The target was a bacterial protein of the glyoxalase/bleomycin resistance protein/dioxygenase family, possibly a single domain of it. The site lay across several strands and their adjoining loops, and the binder was an antibody Fv.

Target sequence: MKISAVTIVTKRMVTAVRFYQQVGFELHRGGENARFSTFRVGDHHLNLRLADADEPAASSTLIIFAVDDVDETYRLLVERGLQPEFAPRDAVWGERYFHIRDPDGHPISFAEPLQ

Starting design: VH: EVQLVESGGGLVQPGGSLRLSCAASGFTIKKYAMNWVRQAPGKGLEWVGEILAEVNDDTTHYAESVKGRFTISRDDSKNSLYLQMNSLKTEDTAVYYCAREPDPFYKSNDPDVYKAPWGQGTTVTVSS VL: DIVMTQTPLSLSVTPGQPASISCKSSQSFVSPEALKFINWVLQKPGQSPQRLIYEVSKRDSGVPDRFSGSGSGTDFTLKISRVEAEDVGVYYCMQRFSLTTFGQGTKLEIK

In silico complex, binder last:
């Protein structure tokens, strides 16, 4: 058993697709006009789905993306106009990380092992 | 009972304008994506455009053939959908249908949320 | 836009015989989420369109079990195991995954 994909619910496909493209993810299927979009992230998928009438606001679930160089990732995202919640910091559990919010308020983390 | 009833069709000259109405009953229209679909005489179905549910900020999309000329709107107090058609062409002659689109990811015990009703259609003729 | 191409465009069938309609999409639909947006619509003579099959293979309420849908990737099929007189009309495949597009329609007639 393994995680195959994560699906994020968005109110607006246009803004969500643009955000994850700015993050650097490659759009595999769908796009700004679609009801469902799929990004390829490594061997897995990150999906976007339009919210239905009764779906809640952004989840408290945190998605963590492993990166090779979290400080460089941070600099690139800021250069592209994204606004991380804080600069990369070291965690007691042995990772260096930072957070960002997507357009719907979903929390996203980028992390690198300290080693 | 979920129902859709179109009205407002008629004869109009090229370059003219017309507004179609679609009255919804048996459900709250703002909770669903709504579509306009047309059918020219003797032809197949052609999607015109959509307005998404209120949760999706009423986002609209249009077929390329009508973009910039047609506008979809919804009046929640009247539970009604509208299609404003401007700069009409003879190619716009068709029967116009409104249709409700259920969300395939939404789960409910109410069977009516899964229905995809179509109206009976209203005829628009664009002719000199 | 995603193009949906139907074959045949016209079909004449002896009552009681099977019928099959093919729909090919210009884009591939393999994930379960994308397949939820593939439908079949029937327009009977003098009537409005009505949804017949949704999510590739699910029959809408009141649709007889002689109708079945299948497919994945670019190839989708609607089958009628034994055609009856009430089945006459025009059958459309359609996608709602990105915007909405219909196939050209297949007119089913009784011989």
């Amino acid at each position: 058993m393994k995680i195959s994909a994560v699906t994020i619910v968005t109110k607006r496909m246009v803004t969500a697709v643009r955000f994850y493209q700015q993050v650097g993810f490659e759009l595999h299927r769908g796009g700004e006009n679609a009801r469902f979009s799929t990004f390829r992230v490594g061997d897995h998928h990150l999906n976007l789905r339009l919210a239905d009438a009764d779906e809640p606001a952004a989840s408290s679930t945190l998605i963590i993306f492993a990166v090779d160089d979290v400080d460089e990732t941070y600099r690139l995202l800021v250069e592209r106009g994204l606004q991380p919640e804080f600069a990369p910091r070291d965690a007691v559990w042995g990772e260096r990380y930072f957070h960002i919010r997507d357009p719907d308020g979903h929390p996203i983390s980028f992390a690198e092992p300290l080693q | 009972e979920v129902q859709l009833v179109e009205s407002g069709g008629g004869l109009v000259q090229p370059g003219g304008s017309l507004r179609l109405s679609c009255a919804a009953s048996g459900f709250t229209i703002k909770k669903y994506a709504m579509n306009w679909v047309r059918q020219a005489p003797g032809k197949g179905l052609e999607w015109v455009g959509e307005i998404l549910a209120e949760v999706n900020d009423d986002t609209t999309h249009y077929a390329e053939s009508v973009k910039g000329r047609f506008t979809i709107s919804r009046d929640d107090s009247k539970n009604s959908l509208y299609l404003q058609m401007n700069s009409l062409k003879t190619e716009d002659t068709a029967v116009y249908y409104c249709a409700r689109e259920p969300d395939p990811f939404y789960k409910s015990n109410d069977p009516d949320v899964y229905k995809a009703p179509w109206g009976q259609g209203t005829t628009v003729t664009v002719s000199s | 836009d995603i193009v949906m191409t139907q074959t045949p465009l016209s079909l004449s069938v002896t009552p009681g015989q099977p019928a099959s309609i093919s729909c090919k999409s210009s884009q591939s639909f393999v994930s379960p989420e994308a397949l939820k947006f593939i439908n079949w619509v029937l327009q009977k003579p003098g009537q409005s369109p009505q949804r017949l099959i949704y999510e590739v293979s699910k029959r809408d309420s009141g649709v007889p079990d002689r109708f079945s849908g299948s497919g994945s990737g670019t190839d989708f099929t609607l089958k009628i195991s034994r055609v009856e007189a009430e089945d006459v009309g025009v059958y459309y495949c359609m996608q709602r995954f990105s915007l909405t597009t219909f196939g050209q329609g297949t007119k089913l007639e009784i011989k």

Every structure and outcome here came from computation, and none was confirmed by experiment. Binder residues are marked VH or VL, and numbering runs sequentially along each chain rather than following an antibody scheme.

The first step was VH L52→I in CDR-H2, where the leucine grazed target R35 and L50. The bottom line was poorer predicted binding than the starting design. The variant could not be placed reliably, so no contacts explained the drop, though branching next to the backbone may have made isoleucine an awkward fit.

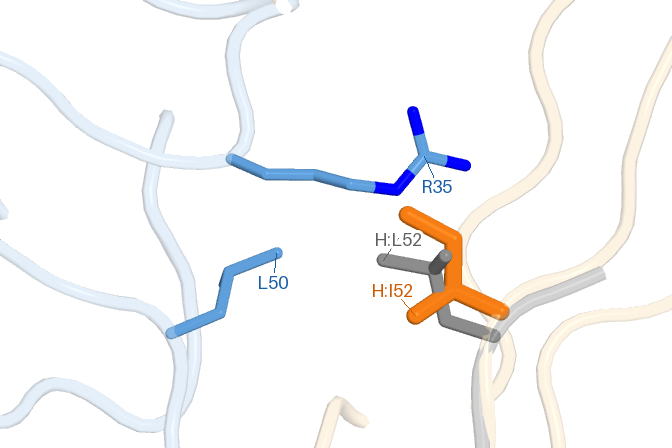
VH L52→I beside target R35 and L50, with the old side chain in gray, the new one in orange and target residues in blue. Only one of the repeated predictions is pictured each time, with dashes for its possible hydrogen bonds; the text follows the consensus of the predictions, so the two can differ.

The next step paired VH N56→Y with VL S98→T. The asparagine hydrogen-bonded to the backbone of target K11 and A51, while the serine, in CDR-L3, rested against target A34. Under this variant, interaction was predicted to be disfavoured, and the starting design stayed. No dependable binding geometry emerged, and this step alone could not divide the blame.

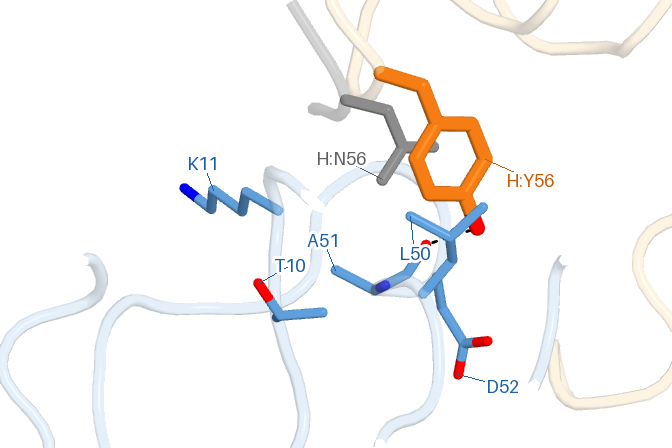
VH N56→Y with target T10, K11, L50, A51 and D52.

VL R96→T replaced a CDR-L3 arginine that sat close to another positive charge, target R35. Once it was made, the binder was predicted to grip more tightly, and this became the best design so far. The threonine only brushed R35, and VL L99 lost a backbone hydrogen bond with target N33, so the gain probably came from relieving charge repulsion.

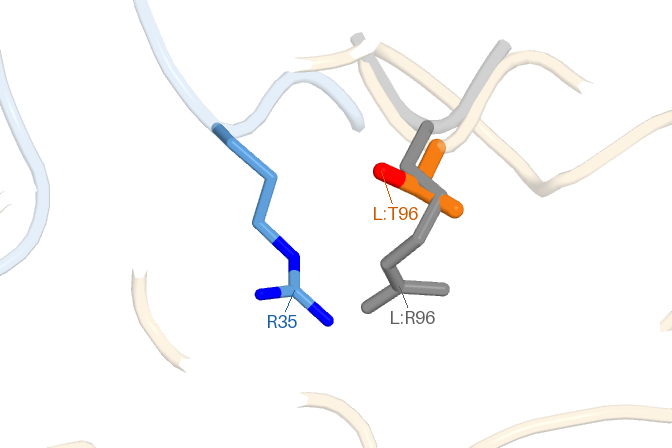
VL R96→T beside target R35.

VH A33→Q lengthened a small CDR-H1 side chain that lightly touched target R35. With it applied, predicted binding went down sharply. The complex had no reliable arrangement to inspect, but there may have been too little room for glutamine beside the arginine.

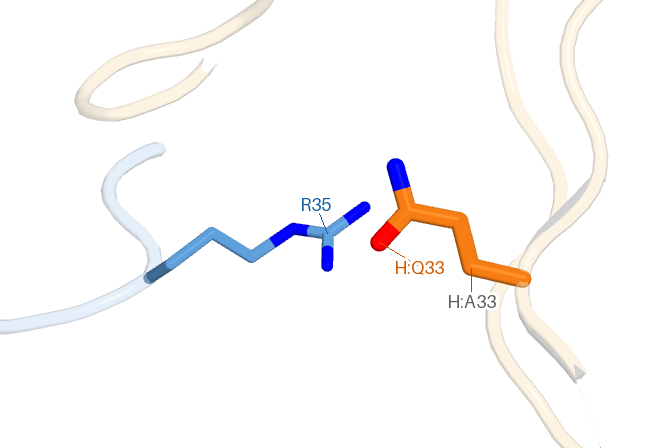
VH A33→Q laid onto the earlier design's pose, beside target R35.

VH L52→Y put an aromatic ring in place of the leucine that grazed target R35 and L50. The binding outlook was computed to be neutral, and the leucine stayed. The tyrosine packed against target L50 and VL F37 gained contact with target F36, but VH E50 lost its salt bridge to R35. These gains and losses may have cancelled.

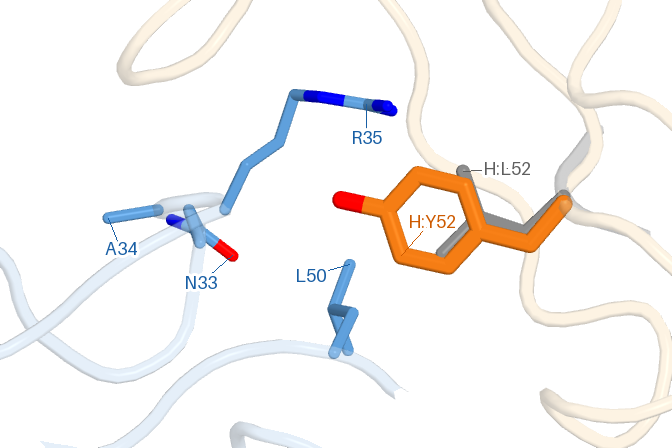
VH L52→Y with target N33, A34, R35 and L50.

VL S98→T then came alone, at the serine resting on target A34. This variant was predicted to associate less readily than the best design so far, and its position on the target was uncertain. Threonine keeps the hydroxyl and adds a methyl group, so even that small addition may have crowded the contact or strained the loop.

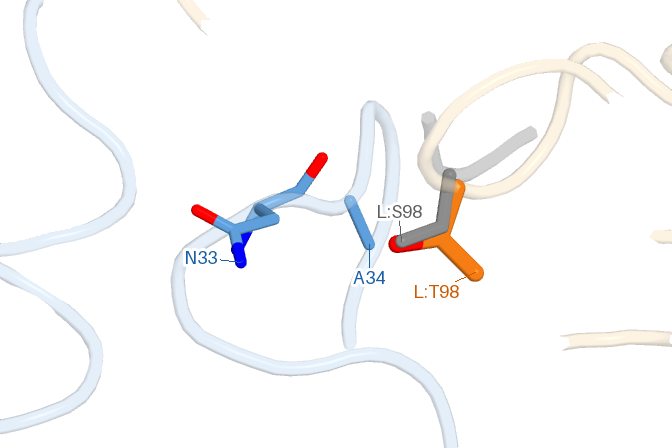
VL S98→T beside target N33 and A34.

VH F105→Q exchanged a CDR-H3 ring that lay against target F36 and R49 for a polar amide. On balance, predicted binding was unaffected, and the substitution was not kept. The glutamine and VH P104 both met target D52, and VH K31 gained a salt bridge to target D54. Meanwhile, VH V55 lost its packing with target D52 and A53, as did VH Y106 with D52. The interface seemed to have traded one set of contacts for a comparable one.

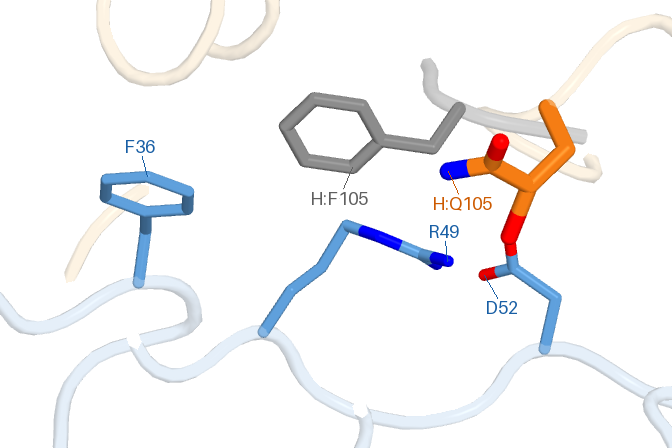
VH F105→Q with target F36, R49 and D52.

VH D103→N changed a CDR-H3 aspartate that lay near the similarly charged target D52. Under this variant, the modelled interaction was favoured, and the substitution was carried forward with VL R96→T. The asparagine packed against D52 and hydrogen-bonded to it. An amide is about the size of a carboxylate but is neutral and can donate a hydrogen bond, so it likely turned a repulsion into an attraction.

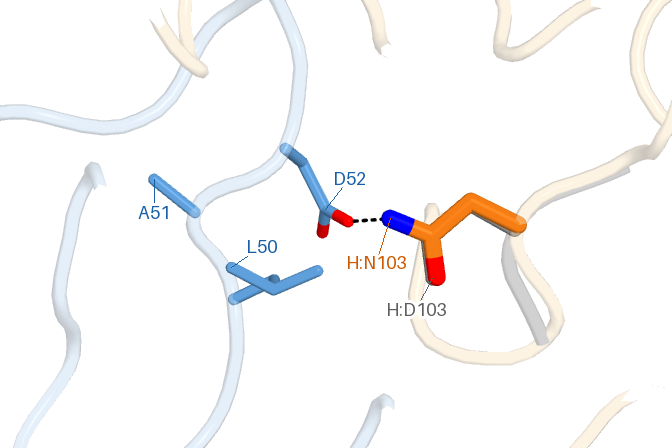
VH D103→N with target L50, A51 and D52.

VH V55→W came together with VL S28→N. The CDR-H2 valine lay across target A51, D52 and A53, and the CDR-L1 serine hydrogen-bonded through its backbone to target R29. Once both were made, the expected grip was looser than that of the best design so far. The asparagine kept that bond and added packing on R29, but the tryptophan lost A51. VH K31 also came away from A53, and VH Y106 stopped packing on target D54. The bulky ring may have displaced its neighbours, although neither substitution was tested alone.

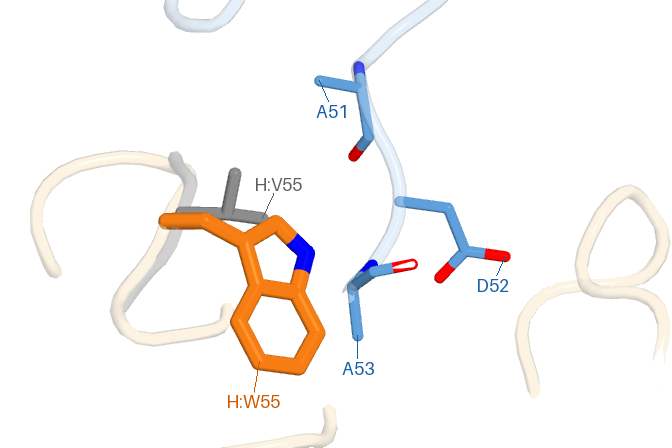
VH V55→W with target A51, D52 and A53.

Another step combined VH L52→N with VL F97→L. The old leucine skimmed target R35 and L50, while the CDR-L3 phenylalanine covered target G30, A34 and F36 and shared a backbone hydrogen bond with R35. With the pair applied, predicted binding went down. The asparagine hydrogen-bonded to R35, but VH E101 lost a salt bridge to that residue. VL L97 kept the backbone bond and F36 while giving up G30 and A34. New packing elsewhere, by VH V55, VH N56 and VL F37, apparently did not compensate.

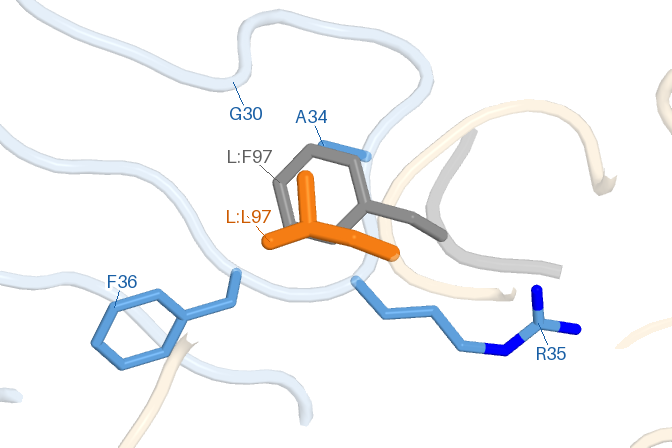
VL F97→L with target G30, A34, R35 and F36.

VH Y106→S was paired with VL V30→D. The CDR-H3 tyrosine packed against target D52 and D54 and hydrogen-bonded to D54, whereas the CDR-L1 valine had no consistent contact. The predicted binding outlook was positive, and both joined the best design so far. The serine only grazed D52 and the aspartate only grazed target R29, so the contacts did not readily explain the gain. Attraction between the new negative charge and R29 was plausible, but neither substitution could be credited separately.

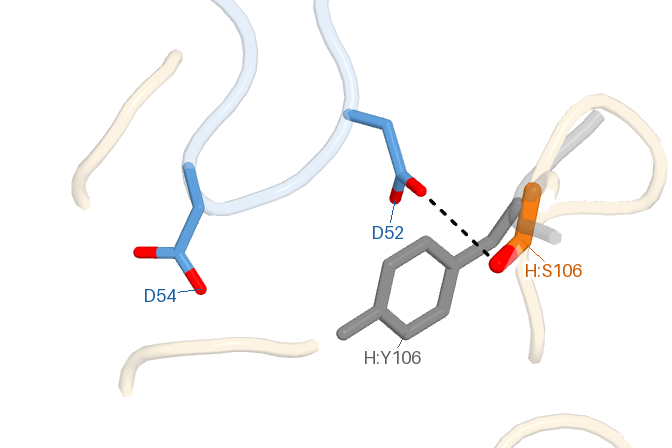
VH Y106→S beside target D52 and D54.

VH L52→V shortened the leucine at the edge of target R35 and L50. The variant was expected to associate less readily than the best design so far. Valine made no lasting contact, and the salt bridge from VH E101 to R35 disappeared, despite new contacts elsewhere with target L50, R29 and N33. Like isoleucine, valine branches next to the backbone, while leucine and the tolerated tyrosine do not, which suggested that shape mattered here.

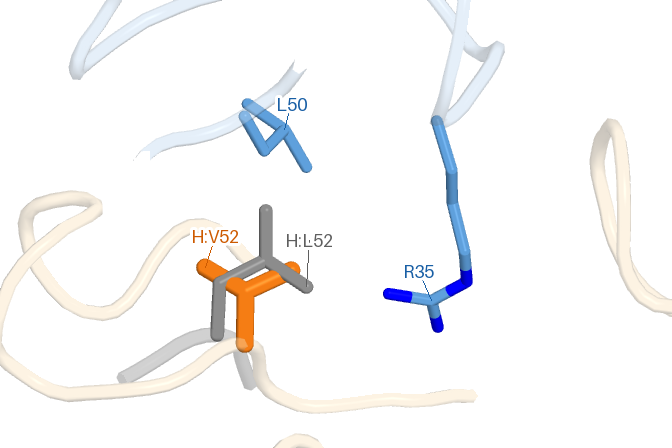
VH L52→V beside target R35 and L50.

VL F37→V removed a CDR-L1 ring that lay against target R35. The bottom line was far poorer predicted binding. Valine had no steady contact with the target, and VL F97 slipped off target A34. Gains elsewhere, including a salt bridge from VH D57 to target R12, did not offset this. The ring probably gave the arginine a broad surface to rest on, which valine was too short to supply.

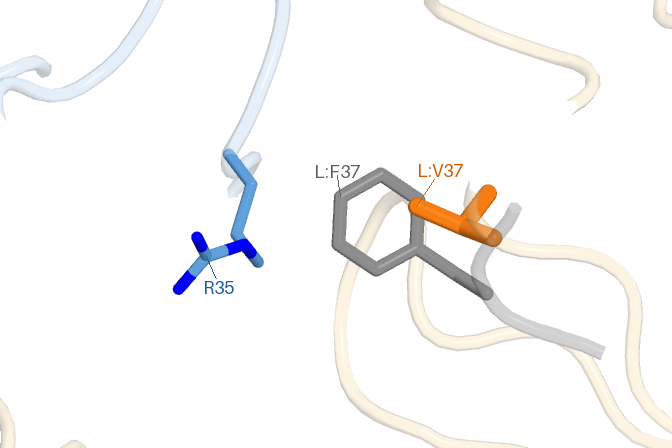
VL F37→V beside target R35.

VL F97→L was then made alone, at the ring covering target G30, A34 and F36. Under this variant, the computed interaction was about the same, and the phenylalanine stayed. Leucine packed on target R29 instead and preserved the backbone bond with target R35. VH E101 again lost its salt bridge, though it now packed on R35, so that loss was not always costly. The result pointed to VH L52→N as the likelier problem in the earlier pair, although the surrounding design had since changed.

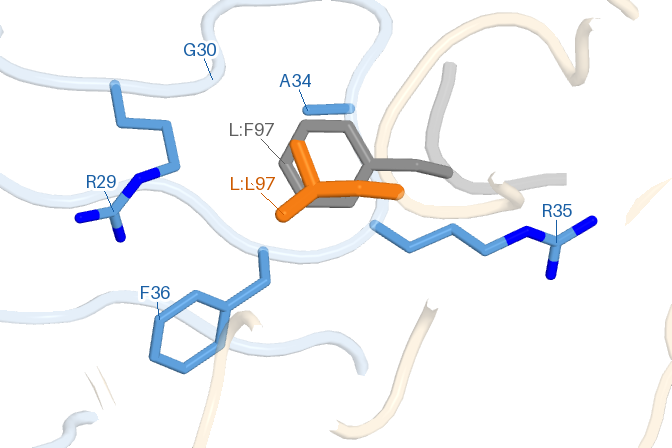
VL F97→L with target R29, G30, A34, R35 and F36.

VH N56→Y also came alone, replacing the CDR-H2 amide that bonded to the backbone of target K11 and A51. Once it was made, the binder was predicted to grip far more loosely than the best design so far. No trustworthy placement emerged, but a large ring probably could not bridge those backbone groups as the compact amide had.

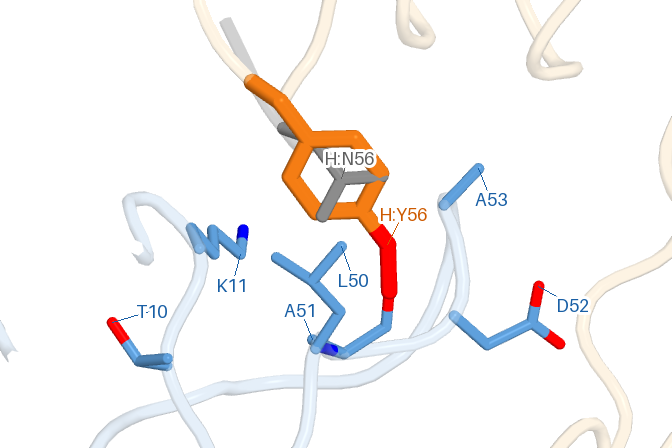
VH N56→Y with target T10, K11 and L50 through A53.

VH N56→F put a ring with no hydroxyl at the same position between target K11 and A51. With it applied, predicted binding fell steeply, again without a reliable arrangement. The similar results for both rings suggested that the trouble lay in their bulk, the lost amide hydrogen bonds, or both.

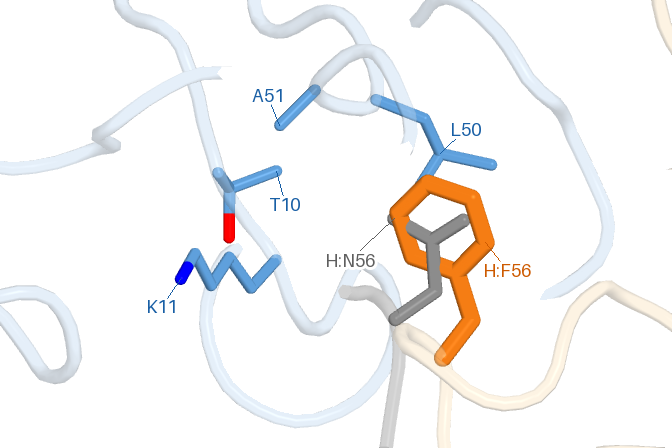
VH N56→F with target T10, K11, L50 and A51.

The best design overall carried VH D103→N, VH Y106→S, VL V30→D and VL R96→T. It was predicted to bind far better than the start, with moderate confidence in the modelled interface.

Final design: VH: EVQLVESGGGLVQPGGSLRLSCAASGFTIKKYAMNWVRQAPGKGLEWVGEILAEVNDDTTHYAESVKGRFTISRDDSKNSLYLQMNSLKTEDTAVYYCAREPNPFSKSNDPDVYKAPWGQGTTVTVSS VL: DIVMTQTPLSLSVTPGQPASISCKSSQSFDSPEALKFINWVLQKPGQSPQRLIYEVSKRDSGVPDRFSGSGSGTDFTLKISRVEAEDVGVYYCMQTFSLTTFGQGTKLEIK

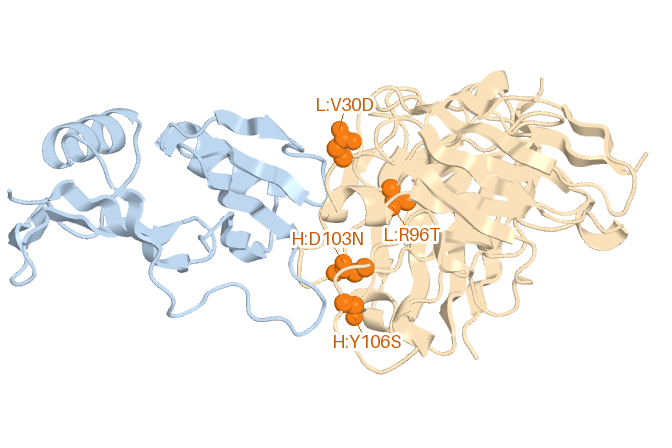
The whole final complex, with the target in pale blue, the binder in pale orange and side chains that differ from the start as orange spheres.

The predictions favoured a binder built around target R35, with an aromatic ring at VL F37, salt bridges from VH E50 and E101, and a backbone hydrogen bond from VL position 97. They also favoured a compact amide at VH N56 to link the backbone of target K11 and A51. Neutral polar residues did better than like charges, with VL T96 beside target R35 and VH N103 beside target D52. VH S106 and VL D30 were supported only as a pair.

Leucine at VL 97, glutamine at VH 105 and tyrosine at VH 52 were tolerated without predicted gain. The predictions argued most strongly against rings at VH 56, glutamine in place of the small VH A33 and valine in place of VL F37. They also disfavoured isoleucine or valine at VH 52, threonine at VL 98 and, less certainly, asparagine at VH 52 and tryptophan at VH 55.